# An antibody Fv against a ParB/Sulfiredoxin domain

An arginine on a strand, set among acidic neighbours, marks this site on the target, a ParB/Sulfiredoxin domain-containing protein from a Betaproteobacteria bacterium. All structures and outcomes here come from comparing computed interfaces, not from measurement.

Target: MRLERIRCTDISPDPRGGRYQSQQSDALADSIRLHGVLRPVLLRASSDGYVIVHGERRWRAAQSLGLEAIPALIVQDFPRSA

Starting Fv: VH: EVQLQESGPSLVKPSQTLSLTCSVTGDSIESGYQNWIRKFPGNKLEYMGYINPLGRARYNPSLESRISITRDTSKNQYYLQLNSVTTEDTATYFCARDDFTDQREYWGQGTTLTVSS VL: QAVVTQESALTTSPGETVTLTCRSSTGAVATGYFVNWVQEKPDHLFTGLIGGTSYRYPGVPARFSGSLIGDKAALTITGAQTEDEAIYFCALRKGRLLVFGGGTKLTVL

Modelled complex:
Amino acid sequence: MRLERIRCTDISPDPRGGRYQSQQSDALADSIRLHGVLRPVLLRASSDGYVIVHGERRWRAAQSLGLEAIPALIVQDFPRSA
Amino acid sequence: EVQLQESGPSLVKPSQTLSLTCSVTGDSIESGYQNWIRKFPGNKLEYMGYINPLGRARYNPSLESRISITRDTSKNQYYLQLNSVTTEDTATYFCARDDFTDQREYWGQGTTLTVSS
Amino acid sequence: QAVVTQESALTTSPGETVTLTCRSSTGAVATGYFVNWVQEKPDHLFTGLIGGTSYRYPGVPARFSGSLIGDKAALTITGAQTEDEAIYFCALRKGRLLVFGGGTKLTVL
């Protein structure tokens, strides 16, 4: 598990996750605007790049606020049964 | 102090493969985003592609059929290959690094490559 | 494919405020583009100025600022100096596609 700063546009939503609901809290947006993303998001490395595991609200808020990169913890992808 | 330096041939014949090296000193290429950019005669810039911290490359779609970007972390170098070059590939080639930890963008000095018979 | 358009040339004087613009053919820049501004001085000396629309990189003079104005990105130089004479490129990214503008030659007289 490695801490990296990852470009927001290099991150993808989980293809099996629920649809992201649109509203961001003003407090989260204000915190990100003032401080950036303080708690790393959790990403898994996959064949298609980085997939969000945890922190989707932080990632989407950062992206909408124009941050280029966010702090992330990257875990190895677990293989699926053939 | 982070520095980037391009190296490679200055002349390549049409239909051959262009191969360039970017040597990075002062920080590891296992972090950040390593890019290739070229500047044509007439001052037009083209973004060619990048290699990310996973070692995965992404390319400008216009080049995807003939470009390869790779790296060697033990030498702290990353590479550009461009296959089947024509005179339209004559340009100055730059390596560039986006470092989000120190929040800087680093550029090499560029290396001019001419494609000519 | 997107075309990114900049003024080809602008002239200003020391102490004046000048604004360079950057526009996309495929839509308003505010609709999710990442905006990057770079400066080129003689002998291929490229210096990154602004990332993420308005983030000024360390060491870049405070007279440089980035913003969105209408449907365009903008680089404003407040109190231009003679050493600001250069070519300025914007680059726009939506997803993984990065596209450079044609560059603006700024003359400071």
């Amino acid at each position: 598990m490695r801490l990296e700063r990852i470009r927001c546009t290099d991150i993808s939503p989980d293809p099996r996750g629920g649809r992201y609901q649109s509203q961001q809290s003003d407090a989260l947006a204000d915190s990100i605007r003032l401080h950036g993303v303080l708690r790393p998001v959790l990403l898994r490395a996959s064949s298609d790049g980085y997939v969000i595991v945890h922190g989707e609200r932080r990632w989407r808020a950062a992206q909408s606020l124009g941050l280029e990169a966010i702090p992330a913890l990257i875990v190895q992808d677990f293989p699926r049964s053939a | 102090e982070v520095q980037l330096q391009e190296s490679g041939p200055s002349l390549v014949k049409p239909s051959q493969t262009l191969s360039l090296t970017c040597s990075v000193t002062g920080d590891s290429i296992e972090s950040g985003y390593q890019n290739w950019i070229r500047k044509f005669p007439g001052n037009k810039l083209e973004y060619m592609g990048y290699i990310n911290p996973l070692g995965r490359a992404r390319y400008n779609p216009s080049l995807e059929s003939r470009i390869s970007i790779t790296r060697d972390t033990s030498k702290n170098q990353y590479y550009l290959q461009l296959n089947s070059v024509t005179t339209e590939d004559t340009a100055t080639y730059f390596c560039a690094r986006d470092d989000f930890t120190d929040q800087r963008e680093y550029w090499g000095q560029g290396t001019t490559l001419t494609v000519s018979s | 494919q997107a075309v990114v358009t900049q003024e080809s040339a602008l002239t200003t004087s020391p102490g004046e405020t000048v604004t360079l613009t950057c526009r996309s053919s495929t839509g308003a820049v505010a609709t999710g583009y990442f905006v990057n501004w770079v400066q080129e001085k003689p002998d291929h000396l490229f210096t990154g100025l602004i990332g993420g629309t308005s983030y000024r990189y360390p060491g870049v003079p405070a007279r440089f600022s980035g913003s969105l104005i209408g449907d365009k990105a903008a680089l404003t130089i407040t109190g231009a100096q003679t050493e600001d004479e250069a070519i300025y490129f914007c680059a726009l990214r939506k997803g993984r596609l990065l596209v450079f503008g044609g560059g603006t030659k700024l003359t400071v007289l």

Binder residues are marked HC (heavy chain) or LC (light chain), and unmarked residues belong to the target. Numbering is sequential along each chain. Each round mutates the reference, the best design so far.

## Round 1: LC Arg96 to Lys

Per the model, LC Arg96 to Lys probably boosts affinity. In CDR-L3, the arginine forms a salt bridge with Asp10, whereas the lysine rests against Asp10 and hydrogen-bonds to the Asp48 backbone. LC Arg93 also loses its salt bridge to Glu68, but LC Gly52 and LC Gly95 gain backbone bonds to Glu68 and Thr9. The slimmer side chain may let the light chain settle closer. This variant becomes the reference.

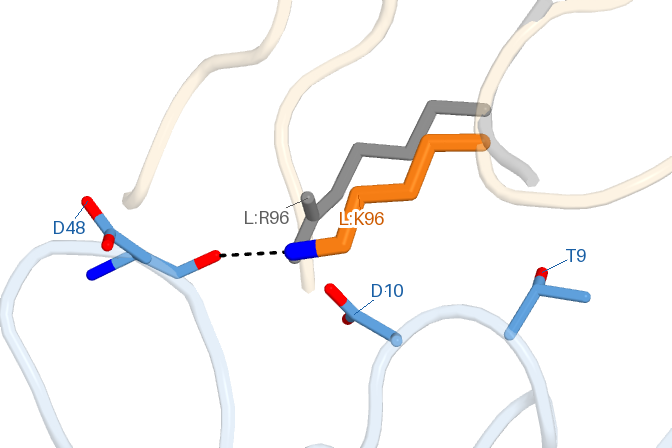
LC Arg96 to Lys near Thr9, Asp10 and Asp48, with the old side chain gray, the new orange and target residues blue. These views use one predicted model apiece and draw its polar contacts as dashes; some don't hold up in repeat predictions, and the text doesn't count them.

## Round 2: HC Tyr33 to Trp, HC Arg58 to Asp

This pair is predicted to underperform the reference by far, and yields no reliable complex. HC Tyr33 in CDR-H1 lies against Arg7 and Asp10, hydrogen-bonding to the former's backbone and to the latter. HC Arg58 only grazes Asp48. The bulkier indole may not fit, or the new acid may repel Asp48. Both are dropped.

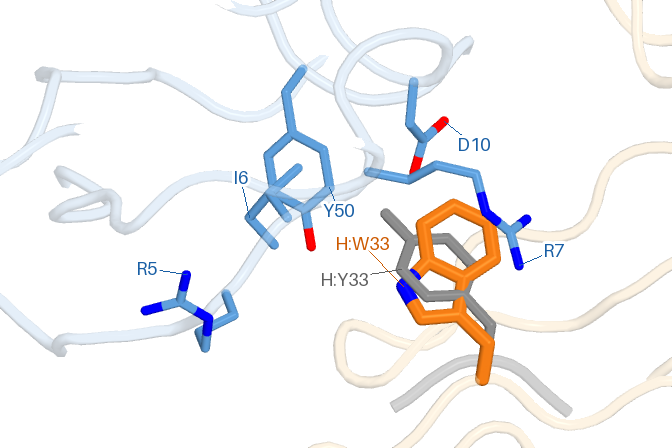
HC Tyr33 to Trp, laid onto the earlier pose, near Arg7 and Asp10.

## Round 3: HC Ser31 to Tyr, HC Asn52 to Val, HC Leu54 to Val

With these three mutations, predicted affinity stays about level. HC Tyr31 reaches Arg2, where serine only brushed Glu4, and HC Asp27 gains a salt bridge to Arg2. In CDR-H2, HC Val52 loses asparagine's hydrogen bond to Asp10, while HC Val54 still covers Ala45 and Tyr50. Gains and losses may cancel, and the reference stands.

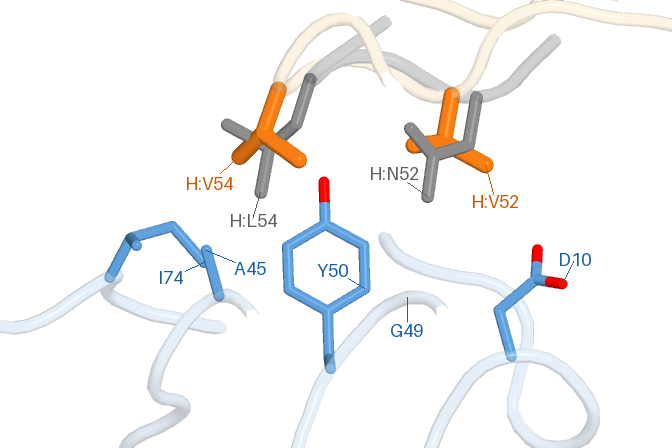
HC Leu54 to Val and HC Asn52 to Val near Asp10, Ala45 and Tyr50.

## Round 4: HC Pro53 to Ser, HC Phe100 to Tyr, LC Thr31 to Ile

Upon these mutations, the complex is predicted to form more readily. HC Ser53 trades proline's contact with Ile6 for hydrogen bonds to Glu4 and Tyr50. In CDR-H3, HC Tyr100 keeps the ring's contacts with Arg5, Arg7, Glu68 and Ala69, and adds hydrogen bonds to Arg7 and Glu68. LC Ile31 just reaches Ser64 and Gly66, and LC Arg93 regains its salt bridge. The new hydroxyls plausibly suit this polar surface, though no mutation is isolated. All three enter the reference.

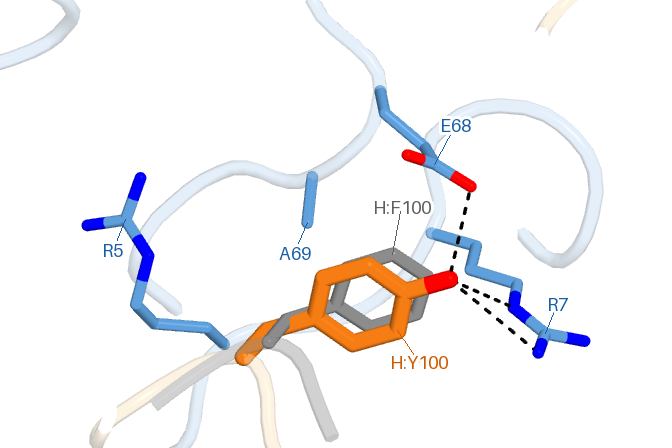
HC Phe100 to Tyr among Arg5, Arg7, Glu68 and Ala69.

## Round 5: HC Ser31 to Trp

The model suggests that HC Ser31 to Trp lowers affinity. Serine touches Glu4, and tryptophan adds Arg2. The heavy chain gains hydrogen bonds to Arg7 and Asp10, but LC Phe34 leaves Gly66 and Leu67, and LC Arg93 stops leaning on Arg7. The indole may tilt the Fv at the light chain's expense. Serine stays.

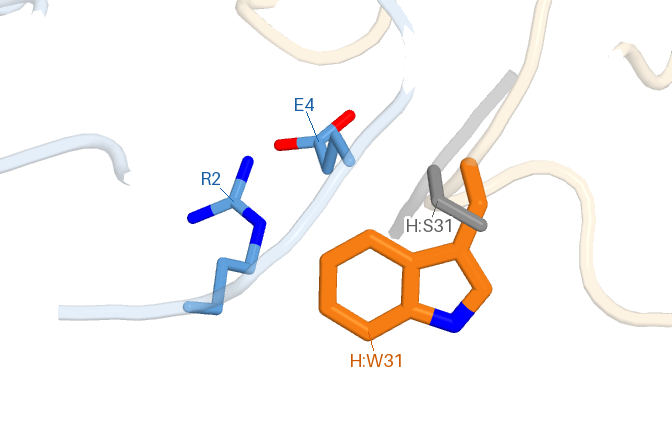
HC Ser31 to Trp beside Arg2 and Glu4.

## Round 6: HC Ser53 to Ile

HC Ser53 to Ile ranks far below the reference in predicted affinity. Isoleucine contacts Glu4 and Ile74 and makes a backbone bond to Arg2, but serine's hydrogen bonds to Glu4 and Tyr50 vanish. Neighbouring CDR-H2 residues lose contacts too. This spot appears to need a small polar group, and the mutation is discarded.

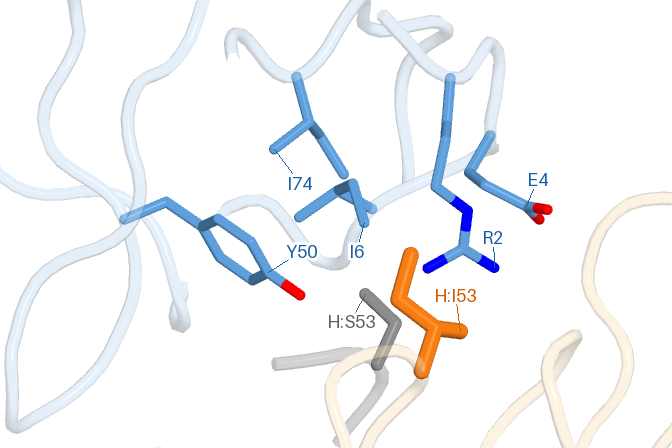
HC Ser53 to Ile near Arg2, Glu4, Tyr50 and Ile74.

## Round 7: HC Tyr33 to Phe

Predicted affinity is greatly diminished by HC Tyr33 to Phe, and the model cannot place the Fv with confidence. Only a hydroxyl is removed, so its hydrogen bonds to Asp10 and the Arg7 backbone appear central to the interface. Tyrosine remains.

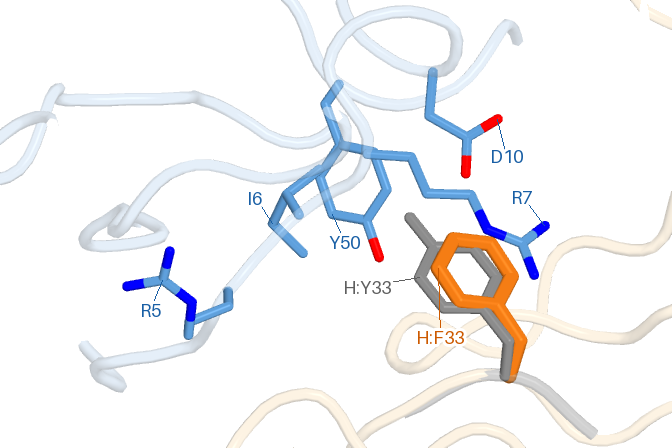
HC Tyr33 to Phe, laid onto the earlier pose, near Arg7 and Asp10.

## Round 8: HC Tyr50 to His

Upon HC Tyr50 to His, the modelled complex forms less readily. This CDR-H2 tyrosine lies against Asp10 and hydrogen-bonds to it, whereas histidine merely skims Arg7. The shorter side chain probably cannot reach the carboxylate. The reference is unchanged.

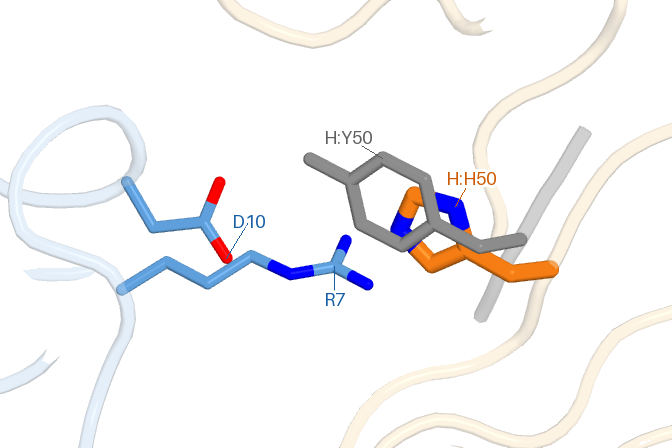
HC Tyr50 to His near Arg7 and Asp10.

## Round 9: HC Glu30 to Gln, HC Ser31 to Trp

According to the model, this pair probably lowers affinity. HC Gln30 loses the glutamate's backbone bond to Arg2. HC Trp31 again covers Arg2 and Glu4, and LC Phe34 again leaves Gly66 and Leu67. Tryptophan may account for the loss, as in round 5, and glutamine does not rescue it. Neither is kept.

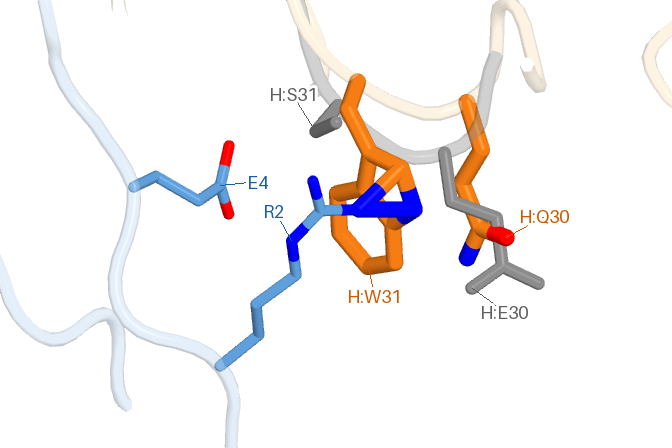
HC Ser31 to Trp and HC Glu30 to Gln beside Arg2 and Glu4.

## Round 10: HC Ser31 to Asn

HC Ser31 to Asn is expected to underperform the reference. Serine's steady contact with Glu4 gives way to glancing ones with Arg2 and Glu4. Size alone is a poor explanation, since the round 3 variant tolerated tyrosine here, and the contacts offer little more. Serine is retained.

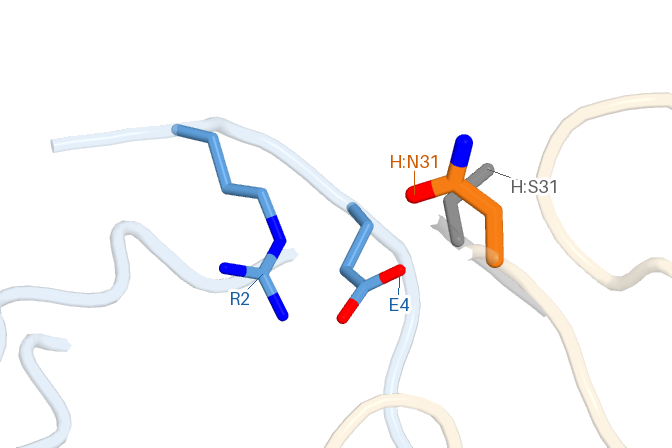
HC Ser31 to Asn beside Arg2 and Glu4.

## Round 11: HC Tyr33 to Pro, HC Ser53 to Phe

Computed affinity falls steeply with this pair, and no dependable binding mode emerges. The hydroxyl serving Arg7 and Asp10 disappears, along with the one serving Glu4 and Tyr50. Given rounds 6 and 7, either loss might suffice. Both mutations are rejected.

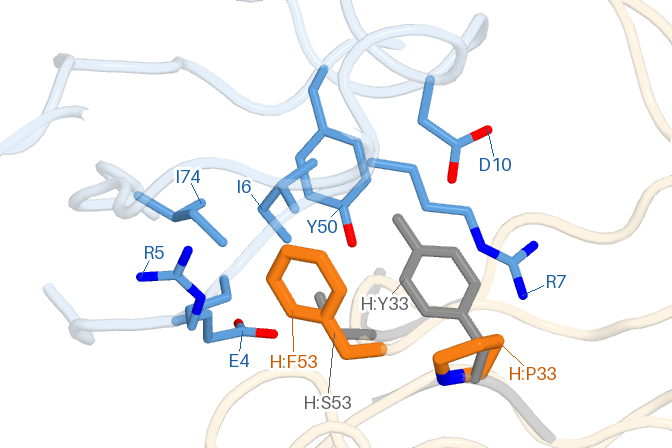
HC Ser53 to Phe and HC Tyr33 to Pro, laid onto the earlier pose, near Glu4, Arg7, Asp10 and Tyr50.

## Round 12: HC Tyr50 to Arg, HC Ser53 to Val, LC Lys96 to Tyr

Upon these mutations, the complex is predicted to form far less readily, and its geometry is uncertain. The tyrosine that bonds to Asp10 is gone, valine cannot make serine's side-chain hydrogen bonds, and a ring replaces a lysine that lightly touched Arg7, Thr9 and Asp10. Their effects cannot be separated, and the reference holds.

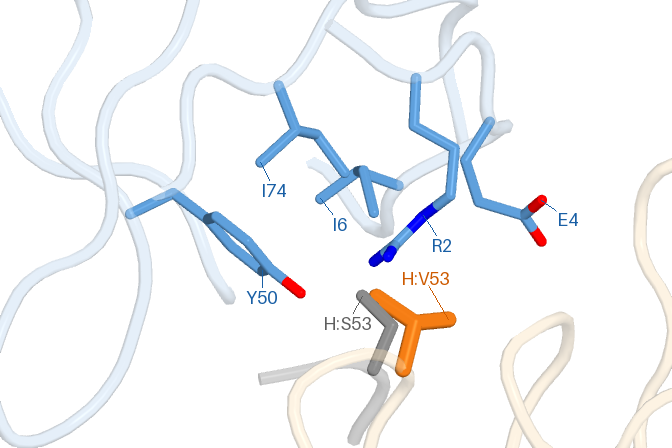
HC Ser53 to Val near Glu4, Tyr50 and Ile74.

## Round 13: HC Tyr100 to Ser, LC Arg93 to Lys

Per the model, these two mutations probably weaken binding. HC Ser100 keeps a backbone bond to Arg5 and touches Glu4, but gives up the ring's contacts with Arg7, Glu68 and Ala69. LC Lys93 hardly reaches Glu68, losing arginine's salt bridge there and its hydrogen bond to Thr9. New heavy-chain contacts with Arg7 apparently cannot compensate. Neither mutation is carried forward.

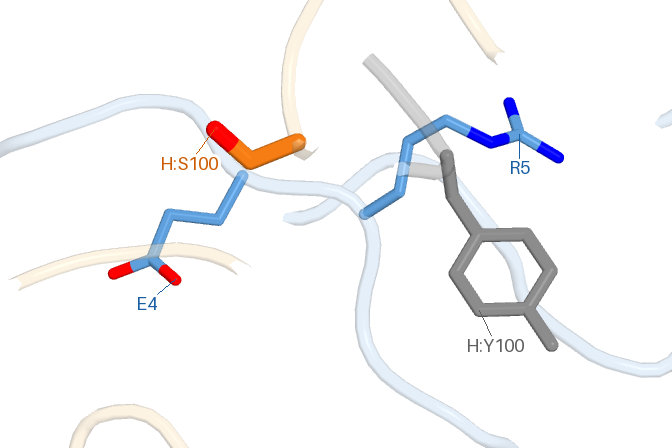
HC Tyr100 to Ser near Glu4 and Arg5, with the old binder laid onto the new pose.

## Round 14: HC Leu54 to Ile, HC Asp102 to Arg

This pair is predicted to outperform the reference. HC Ile54 covers Ala45, Gly49 and Tyr50 just as leucine does, and HC position 102 has no steady target contact before or after. Nearby, HC Gly32 gains a backbone bond to Glu4, and HC Thr101 bonds to the Arg5 backbone. The benefit may come indirectly through loop shape, but the contacts do not show which mutation is responsible. Both join the reference.

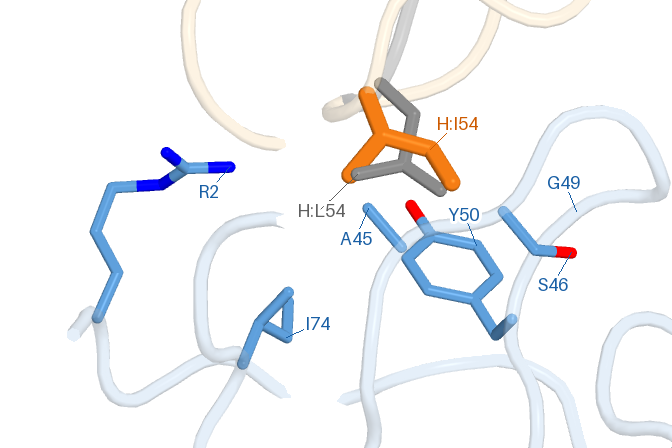
HC Leu54 to Ile near Ala45, Gly49 and Tyr50.

## Round 15: HC Ser31 to Asp, HC Tyr33 to His

Predicted affinity drops far below the reference with this pair, leaving no trustworthy complex. Aspartate puts a negative charge where serine brushes Glu4. Histidine probably cannot reproduce tyrosine's bonds to Arg7 and Asp10, consistent with every other replacement there. Both are set aside.

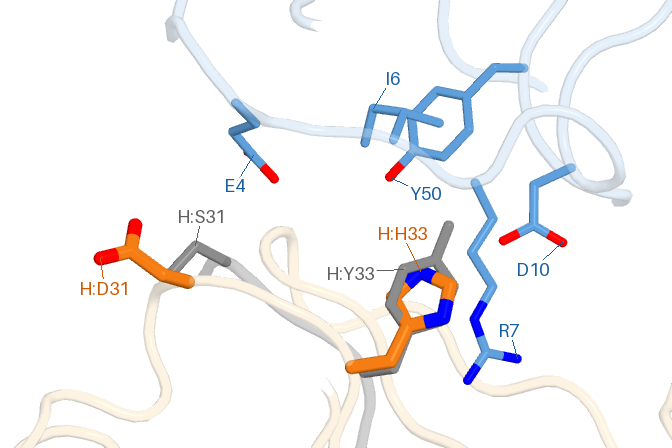
HC Tyr33 to His and HC Ser31 to Asp, laid onto the earlier pose, near Glu4, Arg7 and Asp10.

## The resulting design

The best design comes from round 14 and carries HC Ser53, HC Ile54, HC Tyr100, HC Arg102, LC Ile31 and LC Lys96. Its interface is modelled with confidence, and its predicted affinity far exceeds that of the starting Fv.

Final Fv: VH: EVQLQESGPSLVKPSQTLSLTCSVTGDSIESGYQNWIRKFPGNKLEYMGYINSIGRARYNPSLESRISITRDTSKNQYYLQLNSVTTEDTATYFCARDDYTRQREYWGQGTTLTVSS VL: QAVVTQESALTTSPGETVTLTCRSSTGAVAIGYFVNWVQEKPDHLFTGLIGGTSYRYPGVPARFSGSLIGDKAALTITGAQTEDEAIYFCALRKGKLLVFGGGTKLTVL

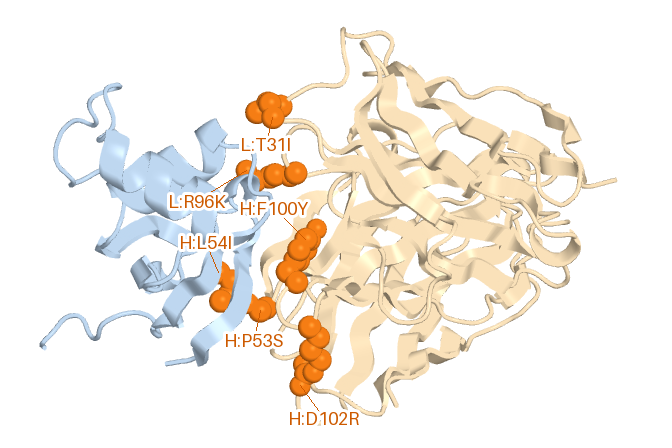
The whole final complex, with the target pale blue, the binder pale orange and side chains that differ from the start as orange spheres.

## What the target wants from a binder

The predictions favor hydroxyls precisely placed against charged residues. HC 33 needs tyrosine to bridge Asp10 and the Arg7 backbone, and HC 50 prefers tyrosine for Asp10. A small serine at HC 53 suits Glu4 and Tyr50. Tyrosine at HC 100 and arginine at LC 93 together engage Arg7 and Glu68, though their individual contributions are untested. An aliphatic residue at HC 54 covers Ala45, Gly49 and Tyr50, and lysine is preferred to arginine at LC 96.

The predictions argue against replacing HC Tyr33, putting a bulky hydrophobic residue at HC 53, shortening HC Tyr50 to histidine, or placing tryptophan or asparagine at HC 31.